Tuning a nanobody against Sm protein F

Sm protein F is a small eukaryotic protein from the ring that assembles on spliceosomal small nuclear RNAs. The site studied here lies along one of its beta strands and takes in the neighbouring strands and loops.

Target sequence: MSFVPLNPRPMLQSLINEDVLVRLKWGQTEYKGRLVSVDSYMNLQLSGTEEFIDGKSTGSLGEVLIRCNNVLWVSAYKNVEMKDVHMEES

Starting nanobody: QVQLVETGGGLVQPGGSLRLSCAASGFTFSSTGMGWARQVPGKGLEWVSYILSDGSAHYQDSVKGRFTISRDNAKSTVYLQMNSLKPEDTAVYYCATIAELLPGVLLFSSWGQGTQVTVSS

Co-folded model of the target and the binder:
């Protein structure tokens, strides 16, 4: 069972200073970086940002500001890597 | 080659004001967004403000109402007027060009060398 927050801003604020993966609403585009800030309109600043299209890195970008209107979801990248699932390749 | 040179930093008491300038060259300034970010020692860069080529200005929550960004296309210069300064505003302030990767996705692309702002009594 999973619960979706009614207001995602507190969840996003809890991810500040964490590595995150930001999926855009279209284009199979994702940005991986450290979440630096979330403003009152839920615009996101990432640092050390890497862009992925179709799961493939297209380059390092640096400081990127993403307007909330383009965001499909945000996930803690650390949580994905910390789930001990990467050793199940076989 | 893009060059950005920040000036106007310095030491100021809490409640004071400073005006930062960023002189730009090496690109078509009037069609390029410009922005400011700041870095507190031991922390990462934090966006402060940006102004797009159409003149629309945007501000980080912590500076809204106190800081004003503006541009003068004839002088290829972007400004940051900083009023009601607080000790928390102490940082190195960097000017940057803004590249729009996608609508609403902005990259702080080329950077100046920064100017120190210190707010202390």

All structures and binding outcomes here come from computation, and none from measurement. Residues are numbered sequentially along each chain, with no antibody numbering scheme.

In the starting model, the nanobody's CDR3 loop runs alongside the target, with G104, L106 and F108 pairing backbone to backbone with target R67, L65 and E63. Framework residues L45, W47, D61 and W111 add contacts nearby, as does Y50 in CDR2. Each step mutates the incumbent, the best design so far, and is compared with it.

1. Q: What does L107F do in CDR3? A: It ranks far lower. The leucine rests against target L61, whereas the phenylalanine cannot be placed with confidence. A rigid ring may fit poorly here, but there are no dependable new contacts to show why.

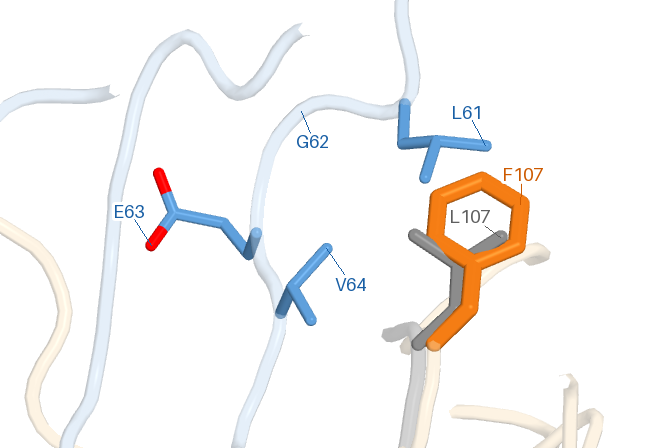
L107F near target L61, G62, E63 and V64, with the old side chain gray, the new one orange and target residues blue. Here and below, any dashes link polar atoms that lie close in one sampled model; the description keeps to bonds found in a majority of the models.

2. Q: How does I98V+L102R fare, with both mutations in CDR3? A: Computed binding goes up, and the pair becomes the incumbent. Position 98 has no lasting contact with the target before or after. At 102, a leucine lying against target W26 gives way to an arginine that forms a salt bridge with target E51. That pairing of opposite charges is the likelier cause, though neither mutation is tested alone.

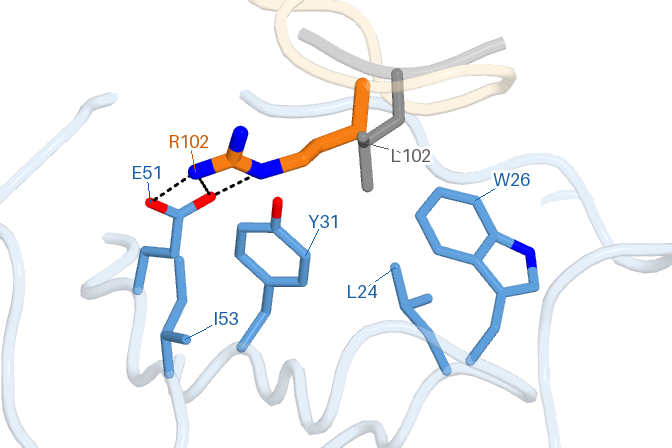
L102R with target L24, W26, Y31, E51 and I53.

3. Q: What happens with Y50F in CDR2? A: Predicted binding is essentially unchanged, so the incumbent keeps tyrosine. Either ring sits against target L65, suggesting that the hydroxyl adds little at this nonpolar contact. Binder L107 also loses its contact with target G62, at no apparent cost.

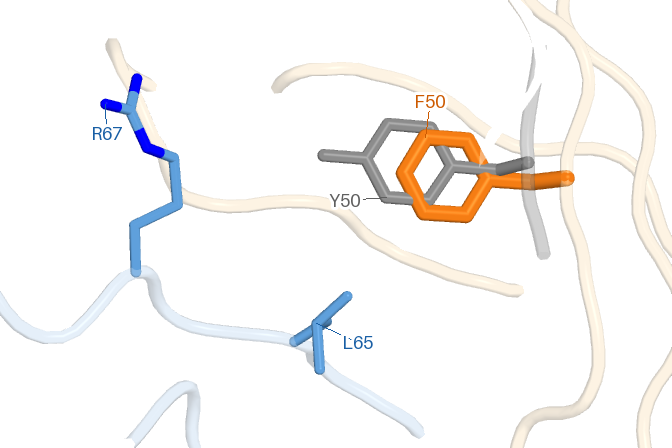
Y50F beside target L65 and R67.

4. Q: What about G104R, in the middle of CDR3? A: It is predicted to diminish binding. The backbone hydrogen bond with target R67 survives, and the new side chain leans on that same arginine, while binder L107 loses touch with target G62. Neighbouring positive charges may repel, or the loop may simply need the small size and flexibility of glycine.

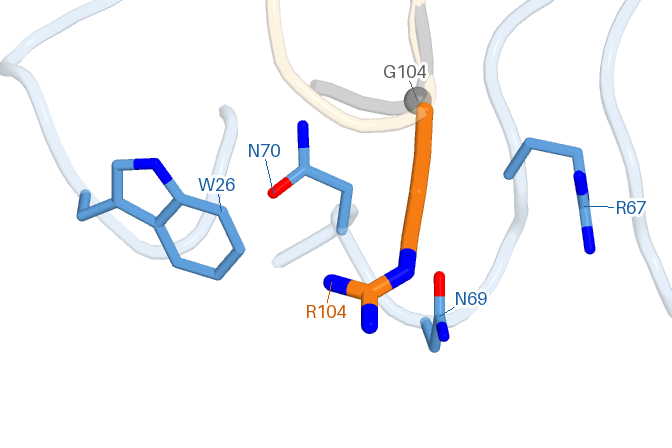
G104R with target W26, R67, N69 and N70.

5. Q: Where does Y50E+L107S rank? A: Lower than the incumbent. Glutamate only grazes target L65, which the tyrosine ring covered. Serine gives up leucine's contacts with target L61 and G62 and just brushes E63. Both mutations trade nonpolar packing for a smaller, polar group, so either could be responsible.

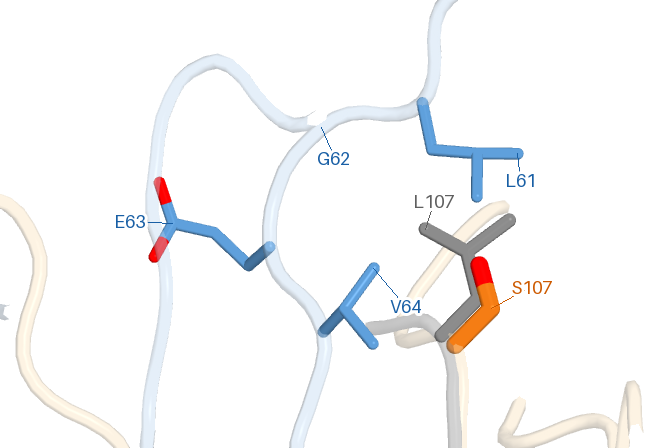
L107S near target L61, G62, E63 and V64.

6. Q: What is the effect of L107R? A: Predicted binding is improved, and R107 joins the incumbent. Like leucine, arginine lies against target L61, and although the contact with target G62 goes, it adds a hydrogen bond to the L61 backbone. Its slender hydrocarbon stem and polar tip probably let it serve both purposes at once.

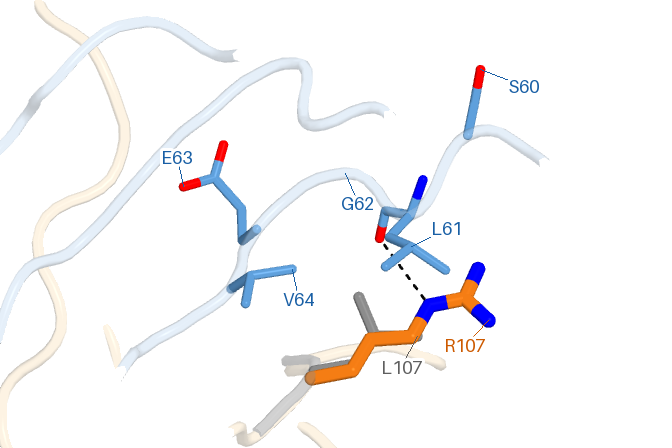
L107R alongside target S60 through V64.

7. Q: How does V105P in CDR3 compare? A: Computed binding goes down. Valine nestles among target L24, Y31 and I66, while proline reaches only L24 and Y31. Next door, binder G104 still hydrogen bonds to target R67, but no longer backbone to backbone. Proline's constrained ring plausibly disturbs the pairing as well as filling the hydrophobic patch less fully.

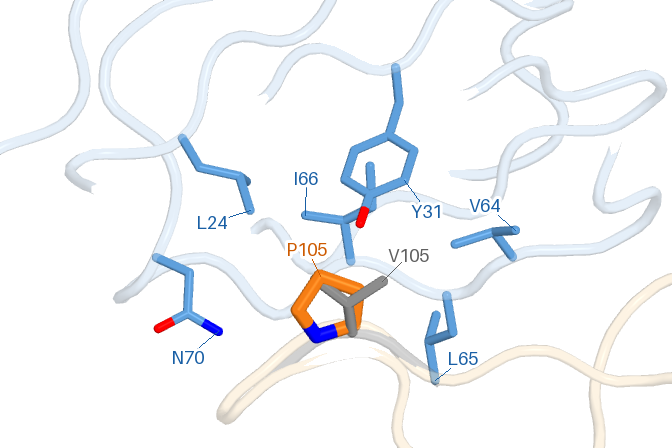
V105P with target L24, Y31, V64, L65, I66 and N70.

8. Q: What does P103A do in the same loop? A: It ranks about level, and proline stays. Alanine keeps the backbone hydrogen bond to target N70 but drops proline's contact with target W26, while binder R102 picks up a contact with target L24. The proline ring itself seems dispensable.

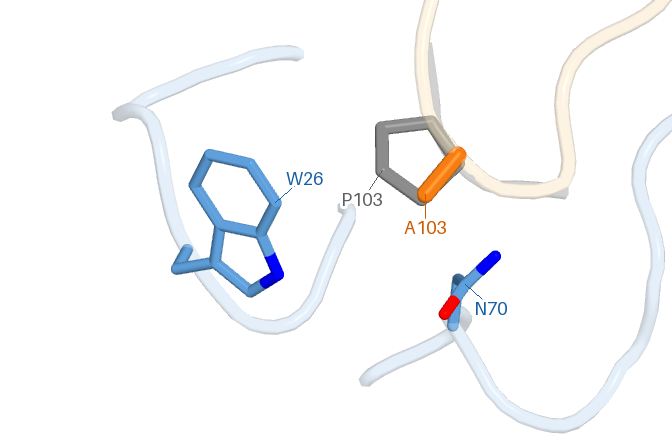
P103A beside target W26 and N70.

9. Q: And P103Q+R107T? A: Predicted binding is reduced. Glutamine behaves much as alanine did, holding the backbone bond to target N70 and losing W26. Threonine bonds to the backbone of target E63, in place of arginine's packing and hydrogen bond at L61. The shorter reach at 107 is the stronger suspect, but this step cannot separate the mutations.

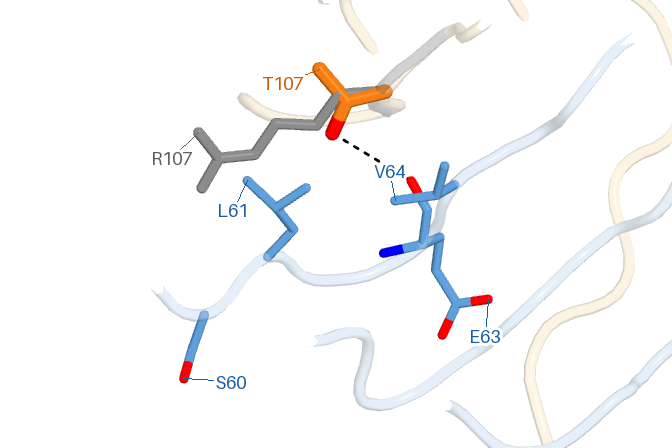
R107T with target S60, L61, E63 and V64.

10. Q: What comes of L101V+G104V in CDR3? A: The pair ranks lower. Shortening leucine to valine at 101 leaves only a faint touch on target L61. V104 retains the backbone pairing with target R67 and presses against R67 and N70, but binder P103 loses its bond to N70, and binder V105 parts from target L24. A branched side chain at 104 may displace the loop, though the loss at 101 could also matter.

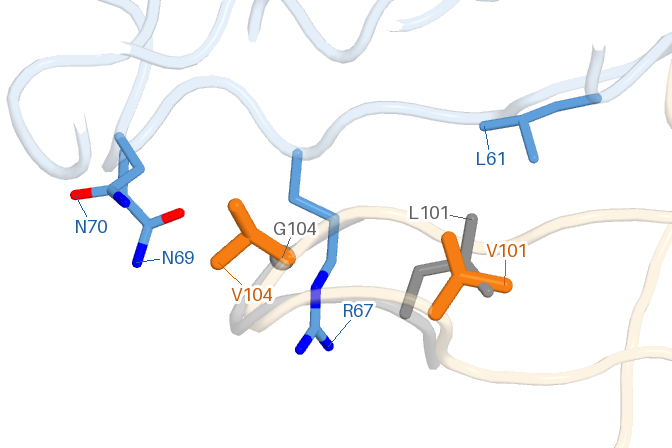
G104V and L101V with target L61, R67, N69 and N70.

11. Q: How does R102K fare? A: Computed binding holds about steady, and the incumbent retains arginine. Lysine forms the same salt bridge with target E51. A positive charge on a long side chain appears to be what counts, whichever residue supplies it.

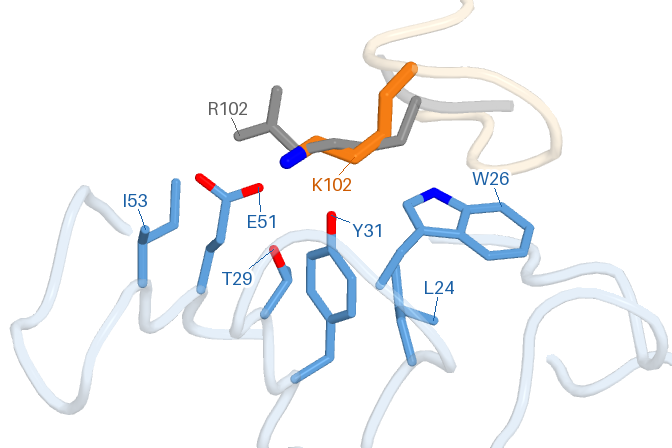
R102K among target L24, W26, T29, Y31, E51 and I53.

12. Q: What happens with P103F? A: Predicted binding is roughly unchanged, so the mutation is left behind. Phenylalanine keeps proline's contacts with target W26 and N70 and extends to L24 and G27. Meanwhile binder R102 loses its salt bridge with target E51, and binder V105 loses target L24. The new packing may merely offset what the neighbours give up.

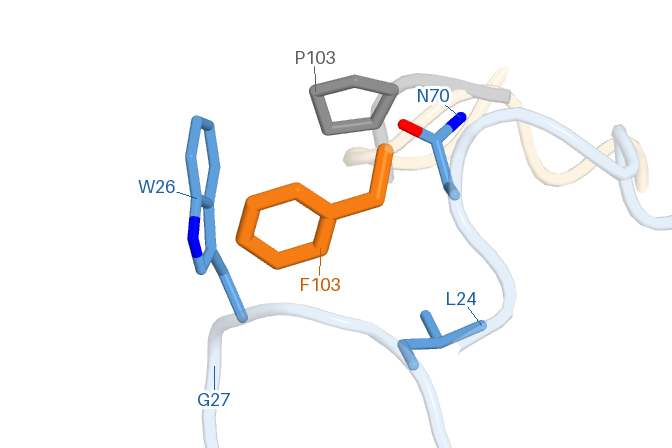
P103F near target L24, W26, G27 and N70.

13. Q: What is the result of Y50G? A: Computed binding goes down sharply. Tyrosine covers target L65, but glycine has no side chain and makes no stable contact, and binder V105 also slips away from target L24. Since phenylalanine serves about as well as tyrosine, the ring's broad nonpolar surface is probably what is missed.

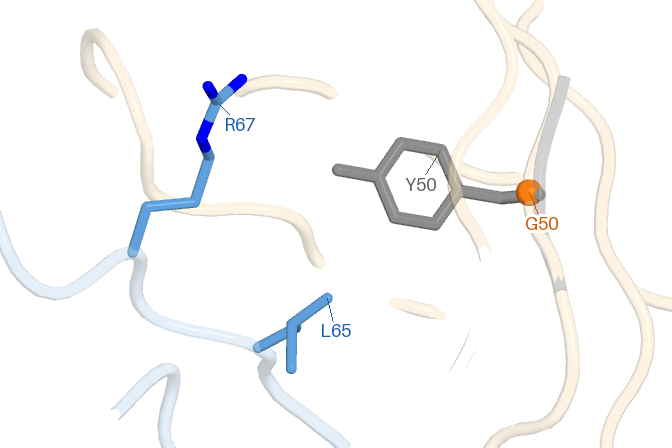
Y50G with target L65 and R67.

14. Q: Where does G104P rank? A: Far lower. Proline preserves the backbone bond with target R67 and adds contacts with R67 and N70, yet losses spread across the interface. Binder P103 no longer bonds to target N70, V105 leaves target L24, and even framework L45 comes off target E63. Every replacement tried at 104 belongs to a lower-ranking design, which suggests that the loop sits best with no side chain there.

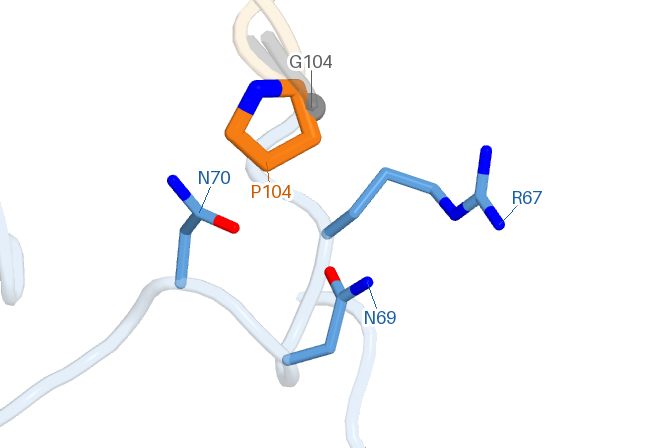
G104P beside target R67, N69 and N70.

15. Q: What does L106F do in CDR3? A: It is predicted to boost binding and is carried into the incumbent. The backbone pairing with target L65 remains, while side-chain contact shifts from L65 to target R67. Aromatic rings can lie favorably against arginine's stem or its flat, charged end, which may explain the gain.

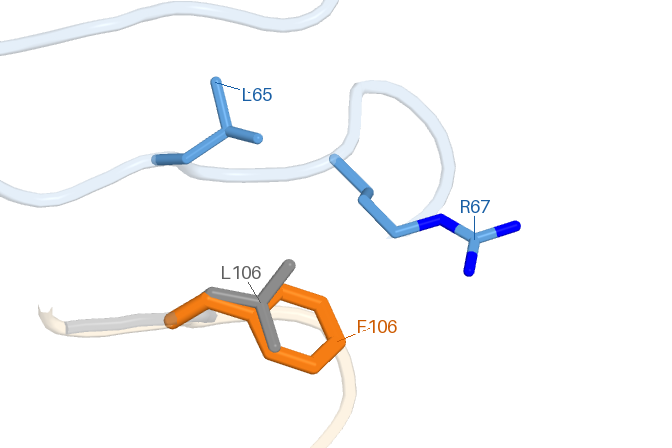
L106F with target L65 and R67.

16. Q: How about A99V, near the start of CDR3? A: It ranks about the same, and alanine remains. Neither residue makes sustained contact with the target, so the extra nonpolar bulk presumably has nothing to work on.

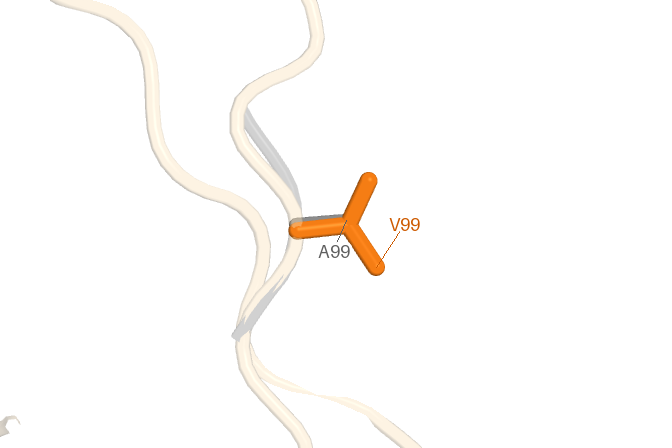
A99V, with no target residue close enough to be drawn.

17. Q: What is the effect of R107F? A: Predicted binding is greatly reduced. Arginine lies against target L61 and bonds to its backbone, whereas the model finds no reliable placement for phenylalanine. This echoes step 1 in a different background and suggests that the ring itself is unsuitable, although the structural cause stays uncertain.

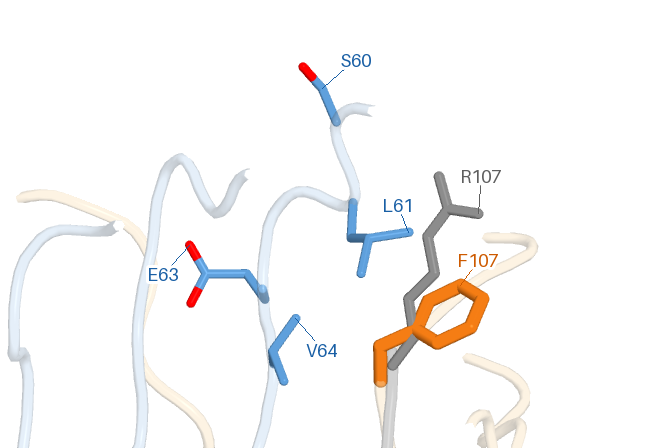
R107F near target S60, L61, E63 and V64.

18. Q: How does V105I+F106V compare? A: It ranks much lower. Isoleucine touches target L24, Y31 and I66, just as valine does. At 106, valine keeps the backbone bond with target L65 but lacks the ring's contact with R67. That loss may contribute, as may crowding at 105, but the contacts do not fully explain so large a drop.

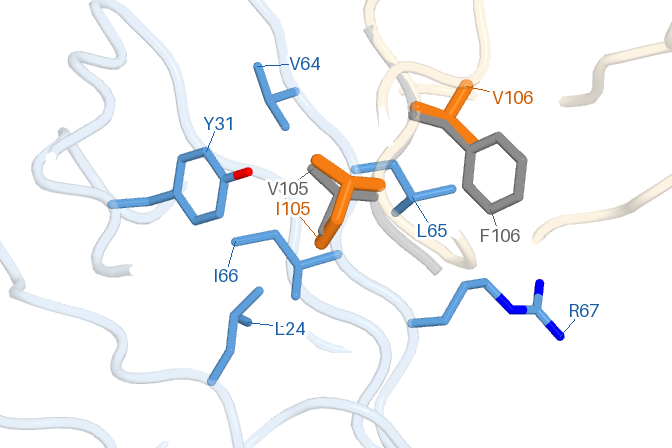
V105I and F106V with target L24, Y31 and V64 through R67.

19. Q: What happens with P103L+V105M? A: The pair is predicted to diminish binding greatly. Leucine keeps the backbone bond to target N70, methionine meets the same target L24, Y31 and I66 as valine, and binder R102 gains a hydrogen bond to target Y31. These contacts do not account for the result. Because 103 tolerates alanine and phenylalanine, a poor fit of the longer methionine is a reasonable guess, though it is not tested alone.

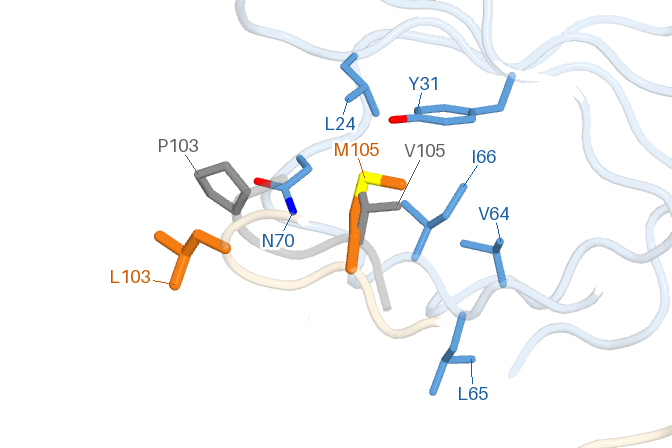
V105M and P103L with target L24, Y31, V64, L65, I66 and N70.

The best design overall is the incumbent from step 15, carrying I98V+L102R+L106F+L107R. It ranks far higher than the starting nanobody, and its interface is predicted with confidence.

Final nanobody: QVQLVETGGGLVQPGGSLRLSCAASGFTFSSTGMGWARQVPGKGLEWVSYILSDGSAHYQDSVKGRFTISRDNAKSTVYLQMNSLKPEDTAVYYCATVAELRPGVFRFSSWGQGTQVTVSS

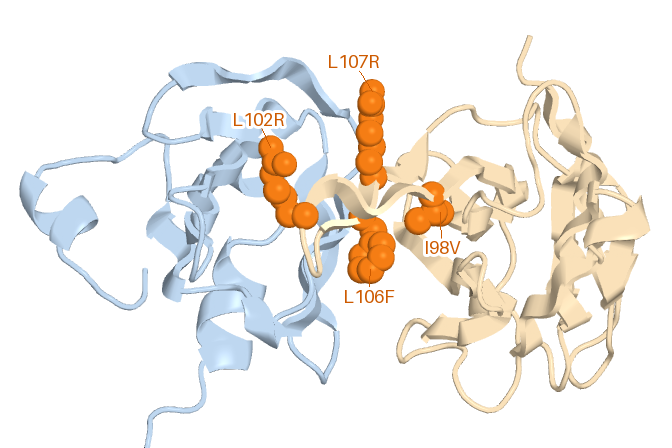
The whole final complex, with the target pale blue, the binder pale orange and side chains that differ from the start as orange spheres.

So what does this target want from a binder? The predictions favor a CDR3 that pairs with the target's backbone, through binder positions 104, 106 and 108 opposite target R67, L65 and E63. The framework supports it, with L45, W47 and W111 around target Q45, E63 and L65. Binder D61 hydrogen bonds to target S40 while sitting close to the like charge of target D39. These framework positions and F108 are untested, so their side-chain preferences remain open.

Among the tested binder positions, the predictions favor an aromatic ring at 50 over target L65, arginine or lysine at 102 for target E51, and glycine at 104. They also favor a compact valine at 105 against target L24, Y31 and I66, phenylalanine at 106 against target R67, and arginine at 107 to combine packing with a hydrogen bond at target L61. Position 103, which bonds through its backbone, accepts both small and large side chains, and 99 accepts alanine or valine.

The predictions argue against any side chain at 104, proline at 105, phenylalanine at 107 and removal of the ring at 50. Larger residues at 105 and short polar ones at 107 also look unfavorable, though that evidence comes only from paired mutations. An added contact is not enough to raise predicted binding here, and it is best weighed against what the neighbouring residues lose.